Biochemist: The target is a Nudix hydrolase from Burkholderia: MYCVKCGQPMSRRIPDGDGRARDVCEGCGFIHYENPRSVVGTVPQLGDCIILCRRAIAPRRGYWTLPAGFLETGETTEEGAARETREEAGVEVQVGELFSVVNVVHVHHVYLFYLGVAQSSQLVPGIESLEARIVSASEVPWDEIAFPAVTYTLKRFFADREAGCIASGQFRVHSTSLSMSFVE

The starting minibinder is: SEERALLEKAKAIAAKGDGALREFLRTLSADPELRDFVKDMAYDLQYNPKSGVTEEEKEVLVKVIQFFSGYI

In silico complex, binder last:
Amino acid sequence: MYCVKCGQPMSRRIPDGDGRARDVCEGCGFIHYENPRSVVGTVPQLGDCIILCRRAIAPRRGYWTLPAGFLETGETTEEGAARETREEAGVEVQVGELFSVVNVVHVHHVYLFYLGVAQSSQLVPGIESLEARIVSASEVPWDEIAFPAVTYTLKRFFADREAGCIASGQFRVHSTSLSMSFVE
Amino acid sequence: SEERALLEKAKAIAAKGDGALREFLRTLSADPELRDFVKDMAYDLQYNPKSGVTEEEKEVLVKVIQFFSGYI
Repeated sequence: MYCVKCGQPMSRRIPDGDGRARDVCEGCGFIHYENPRSVVGTVPQLGDCIILCRRAIAPRRGYWTLPAGFLETGETTEEGAARETREEAGVEVQVGELFSVVNVVHVHHVYLFYLGVAQSSQLVPGIESLEARIVSASEVPWDEIAFPAVTYTLKRFFADREAGCIASGQFRVHSTSLSMSFVE
Repeated sequence: SEERALLEKAKAIAAKGDGALREFLRTLSADPELRDFVKDMAYDLQYNPKSGVTEEEKEVLVKVIQFFSGYI
């Protein structure tokens, strides 16, 4: 790895006052910090249905997901969630409360999913989506969900909805961490 | 299967060290179709409970995922 500041080689070492190894420039001392990425998205509701997107891109091409993507600098998590929903499903969403936070530590991701209310039934799959579909709870293709963070979120969403907690707003944010082990 | 064959190759290369694995993944990434196939394979095998992957193979798959995420 070469330094983005001066182009000199970097070496892996623990900088003074730090507790972990970083890439450090041998020439200018620049330290490359690695931070997890935030993935932001919505559970986009349309009546008793939700909107899912089928992935056109790797990883997990052909699998179903909630509309979501990396948070960008200059936007809030709510703004990013709405933007990704617009980009992937072609639909505007009124963003509600934060619903789930899923730590996927081994891939350095934190997922944040907001409740959303879709403002139209007219879906336009984005370039990263093979299709976008309005599905009822019974139509969710559980065996074809792209990521366990999405499965976790959807299972909690439908359970809370059945209990009346979505309509009343009487739910707590669902939080979990997913491990490397397979989920049976 | 193509996935199993590629996993066995990645496993053998990883046994030579992380540097060898990183160079292998960098080289195959020059072909976008092969890159995308390997990205799909790593996630599919990691998240499929019926894949039959060993603990050693899971560690290799995590390194492949981390490589494509820019962490190794």

Structural biologist: All structures and binding outcomes here are computed predictions, not measurements.

Biochemist: The first trial is Q to R at position 46, in the binder's helix 3, where glutamine grazes target H106 and M180. Is this variant worth pursuing for binding?

Structural biologist: No, it is predicted to bind far worse, and it cannot be placed reliably on the target. The longer, charged side chain may fit poorly, but there are no dependable contacts to check.

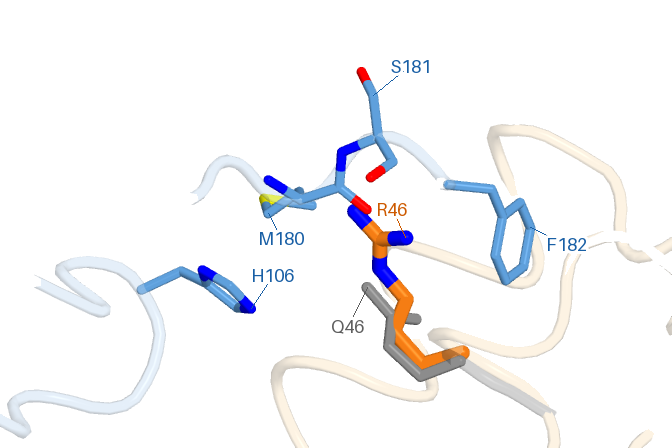
Q to R at position 46, overlaid on the earlier pose, with the old side chain gray, the new orange, and target H106, M180, S181 and F182 blue. These views use one predicted model apiece and draw its polar contacts as dashes; a bond that most other predictions lack is treated as absent in the text.

Biochemist: Next, helix 3 takes K to I at position 39, Y to W at 43 and D to N at 44. K39 rests against target A58 and P59, Y43 against P59, R60 and F147, and D44 forms a salt bridge with R60. True or false: these substitutions favor binding.

Structural biologist: True, predicted binding is far better, making this the current lead. I39 and W43 keep the same partners, and N44 hydrogen-bonds to R60. Binder Q46 gains a hydrogen bond to target H106, and binder Y47 meets R60 and F147. More nonpolar surface may be buried, though this trial cannot apportion credit.

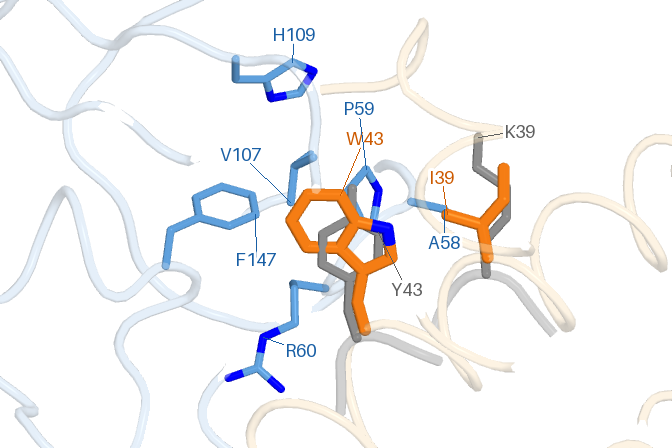
Y to W at position 43 and K to I at 39, with target A58, P59, R60 and F147.

Biochemist: Binder loop residue Y71 brushes target A58, P59, F70 and H109. With Y to T at position 71, how would the binder fare?

Structural biologist: Likely far worse than the current lead. Threonine only skims P59 and F70. Binder D40 loses its packing against target R61, and binder I72 its contacts with V39 and R55. A bulky residue may brace this loop.

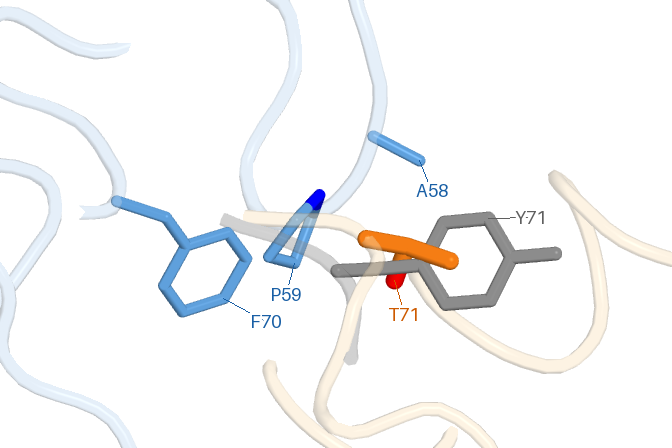
Y to T at position 71, with target A58, P59 and F70.

Biochemist: The binder's terminal I72 nestles against target V39, F70, Y111 and F147, its backbone hydrogen-bonded to R55. Good or bad for binding: I to M at position 72?

Structural biologist: Neither, by prediction, so isoleucine stays. Methionine keeps all those contacts, probably because it is similarly hydrophobic.

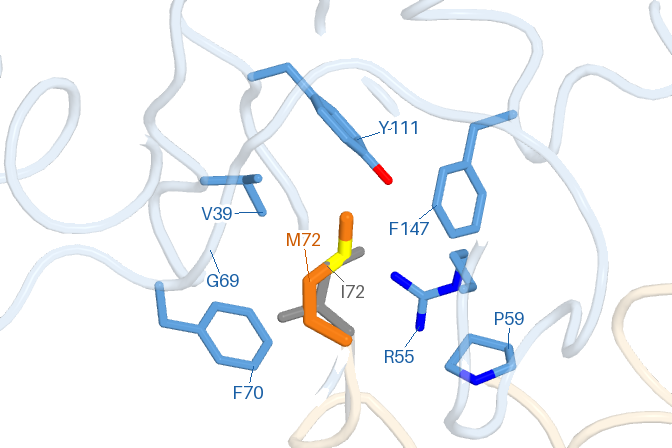
I to M at position 72, with target V39, R55, F70, Y111 and F147.

Biochemist: Binder K50, in a loop, has no lasting target contact. Does K to V at position 50 make the association less stable?

Structural biologist: No, computed stability is about the same, and lysine stays. Valine grazes target F182 and binder P49 settles against it, but these contacts seem to add little.

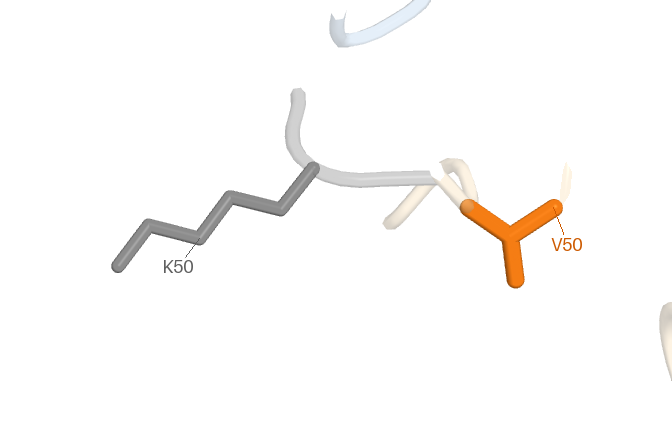
K to V at position 50, with the old binder overlaid on the new pose and no target residue near enough to draw.

Biochemist: F37, in the binder's helix 3, lightly touches target R61. Does F to A at position 37 give a stronger binder?

Structural biologist: Yes, it is predicted to be stronger and becomes the current lead. Alanine touches R61 just as lightly, so the contacts don't explain the gain.

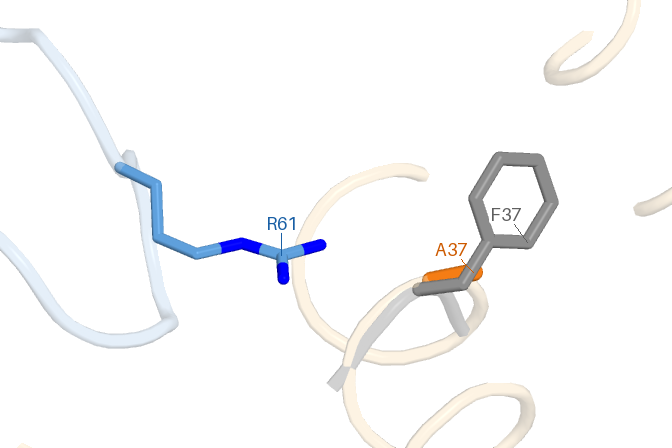
F to A at position 37, with target R61.

Biochemist: Binder loop residue S69 hydrogen-bonds to target R37 and, through its backbone, H109. Is S to R at position 69 worth pursuing?

Structural biologist: No, modelled binding is far worse. Arginine keeps the backbone bond, lies against target H108 and forms a salt bridge with E34, but loses the R37 bond. A long, positive side chain probably sits badly beside that target arginine.

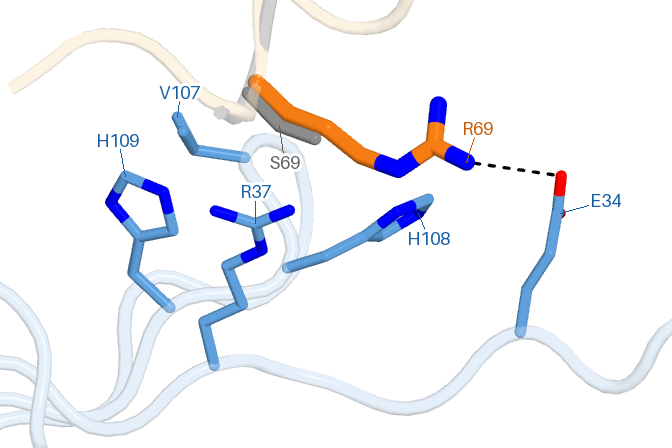
S to R at position 69, with target E34, R37, H108 and H109.

Biochemist: The binder's tail takes G to Y at position 70, Y to M at 71 and I to L at 72. G70 skims target R37 and F70, Y71 brushes A58, P59, F70 and H109, and I72 occupies the hydrophobic patch around V39. True or false: this favors binding.

Structural biologist: False; predicted binding is about unchanged, so none is kept. Y70 and M71 make the same light contacts. L72 touches target V39, G69, F70 and F147, giving up Y111 and R55, while binder S69 gains target V107. Methionine may supply enough bulk at 71.

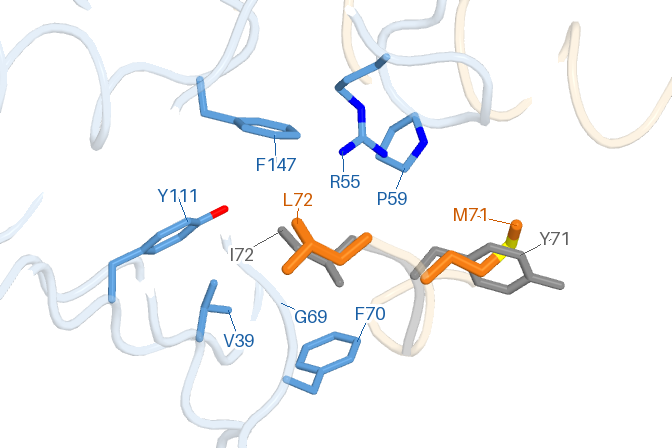
I to L at position 72 and Y to M at 71, with target V39, P59, G69, F70 and F147.

Biochemist: Binder D40, in helix 3, lies against target A58 and R61, hydrogen-bonds to the R60 and R61 backbone, and forms a salt bridge with R61. How would D to E at position 40 fare?

Structural biologist: Likely far worse. Glutamate keeps the backbone bonds and touches A58 and P59, but the salt bridge goes, as does binder I39's packing against A58. New contacts elsewhere with target V107 and M180 don't compensate. The extra methylene probably misplaces the charge.

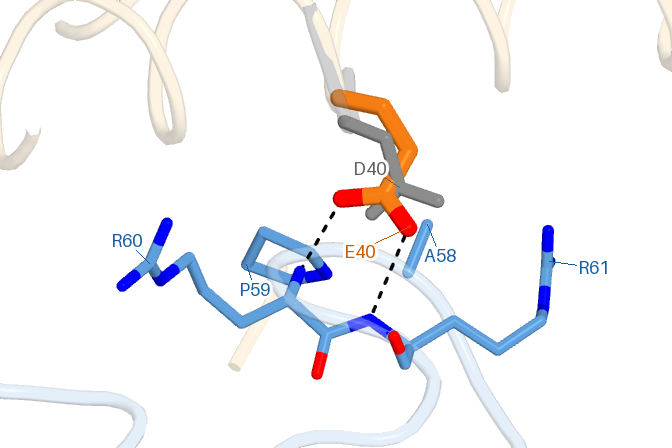
D to E at position 40, with target A58, P59, R60 and R61.

Biochemist: Binder A37 grazes target R61, S69 bonds to R37 and H109, and I72 fills the V39 patch. Good or bad: A to E at position 37, S to I at 69 and I to W at 72?

Structural biologist: Bad, with a large predicted loss. E37 still grazes R61, I69 trades its bonds for target V107, and W72 finds no stable contact. The binder shifts, losing D40's bond to the R61 backbone and Y47's contacts with R60 and F147. The tail may be overcrowded, but no single substitution can be blamed.

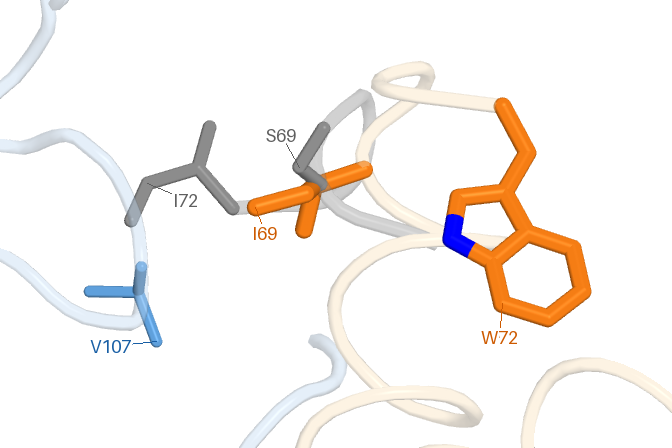
I to W at position 72 and S to I at 69, with target V107 and the old binder overlaid on the new pose.

Biochemist: Binder Y71 still brushes target A58, P59, F70 and H109. Does Y to F at position 71 destabilize the association?

Structural biologist: No, expected stability is similar, and tyrosine stays. Phenylalanine keeps those contacts, and binder Q46 settles against target H106. The hydroxyl appears dispensable.

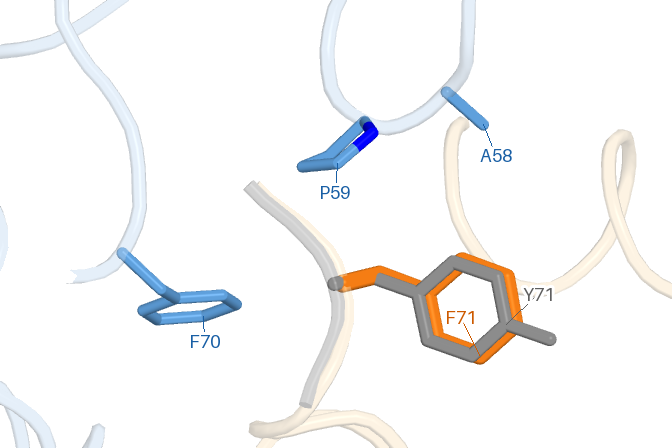
Y to F at position 71, with target A58, P59 and F70.

Biochemist: Binder W43 lies against target P59, R60 and F147. Does reverting W to Y at position 43 make a stronger binder?

Structural biologist: No, it is predicted to be far weaker. Tyrosine keeps R60 and F147 but loses P59. The binder shifts, and its D40 and I65 stop packing against target R61 and V107, respectively. This isolates tryptophan's contribution: its broader ring likely seats helix 3.

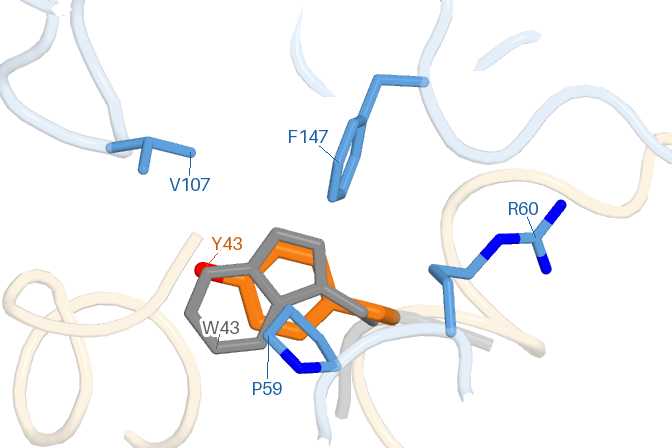
W to Y at position 43, with target P59, R60, V107 and F147.

Biochemist: I65, in the binder's helix 4, contacts target V107. Is I to M at position 65 worth pursuing?

Structural biologist: Yes, predicted binding improves, and this becomes the current lead. Methionine keeps V107, which binder W43 and S69 now also touch, although binder Y47 leaves R60. A flexible, unbranched side chain may let its neighbors close around the valine.

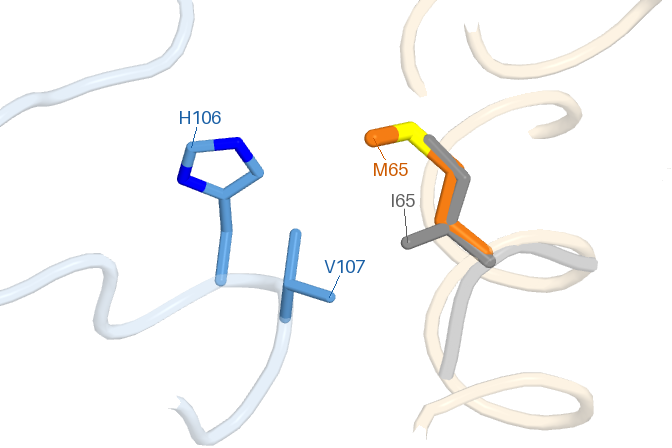
I to M at position 65, with target H106 and V107.

Biochemist: Binder S69 now touches target V107 besides bonding to R37 and H109. True or false: S to D at position 69 favors binding.

Structural biologist: False; computed binding is about the same, so serine stays. Aspartate keeps V107, makes backbone hydrogen bonds to R37 and H109, and adds a salt bridge with R37 and a hydrogen bond to target H108. The cost of stripping water from its charge may cancel those gains.

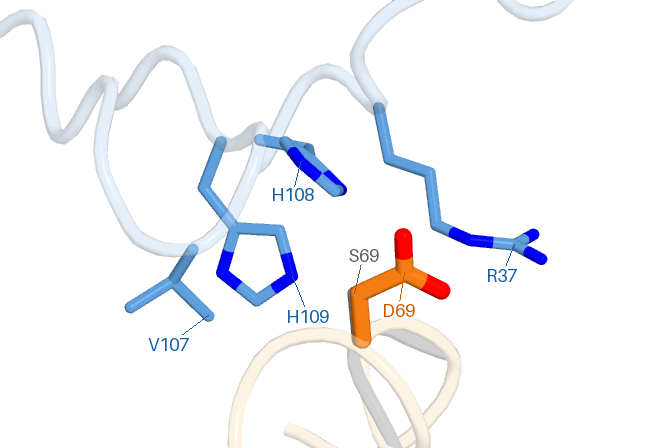
S to D at position 69, with target R37, V107, H108 and H109.

Biochemist: Binder I72 still contacts target V39, R55, F70, Y111 and F147. How would I to P at position 72 fare?

Structural biologist: Likely on par with the current lead, which stands. Proline only skims target I57 and F70, and binder S69 loses its R37 bond. Binder Y47 and Y71 gain contacts with target F182 and A58, respectively, which may compensate.

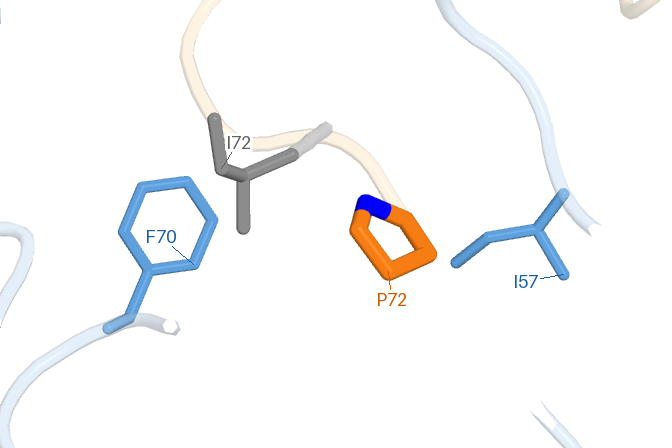
I to P at position 72, with target I57 and F70 and the old binder overlaid on the new pose.

Biochemist: In the binder's helix 3, Q46 grazes target M180 and Y47 rests on P148; in helix 4, V62 meets target H106 and M180. Good or bad: Q to I at position 46, Y to N at 47 and V to W at 62?

Structural biologist: Bad. Predicted binding is far worse, and no reliable bound arrangement emerges. Losing the ring at 47 or crowding 62 could be responsible, but the effects can't be separated.

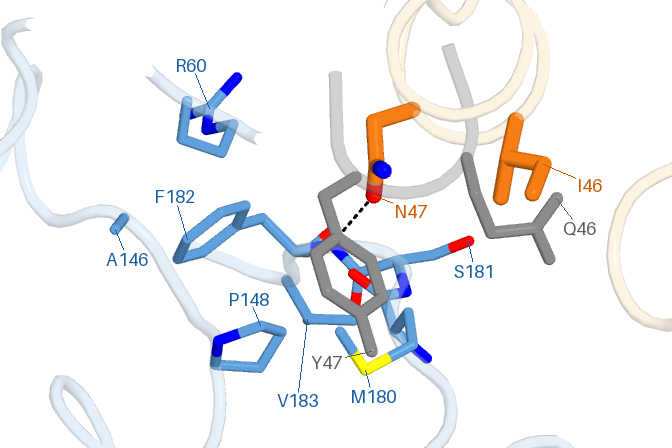
Y to N at position 47 and Q to I at 46, with target R60, P148, M180 and F182.

Biochemist: Which design is best overall?

Structural biologist: The one carrying A37, I39, W43, N44 and M65, predicted to bind far better than the start, with a confidently modelled interface: SEERALLEKAKAIAAKGDGALREFLRTLSADPELRDAVIDMAWNLQYNPKSGVTEEEKEVLVKVMQFFSGYI

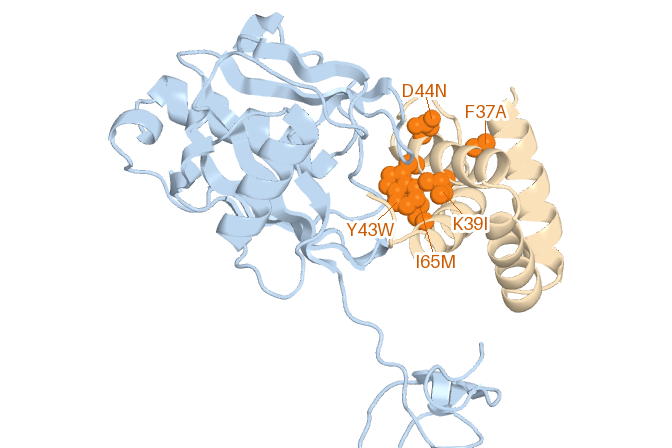
The final complex, with the target pale blue, the binder pale orange and side chains that differ from the start as orange spheres.

Biochemist: What does this target want from a binder?

Structural biologist: The predictions favor a helix seated against the target's A58 to R61 loop, with a short acidic aspartate at binder position 40 and a broad tryptophan at 43 that also reaches target F147. Binder I39 and N44 fit alongside, though neither is tested alone, and alanine beats phenylalanine at 37. In helix 4, they favor flexible methionine at 65 against target V107, while binder V62 and Q66 contact H106.

In the tail, they favor a small polar or acidic residue at 69 and a bulky one at 71, while 72 tolerates several nonpolar residues. They disfavor glutamate at 40, tyrosine at 43, arginine at 46 or 69, and threonine at 71, as well as combining E37, I69 and W72, or I46, N47 and W62.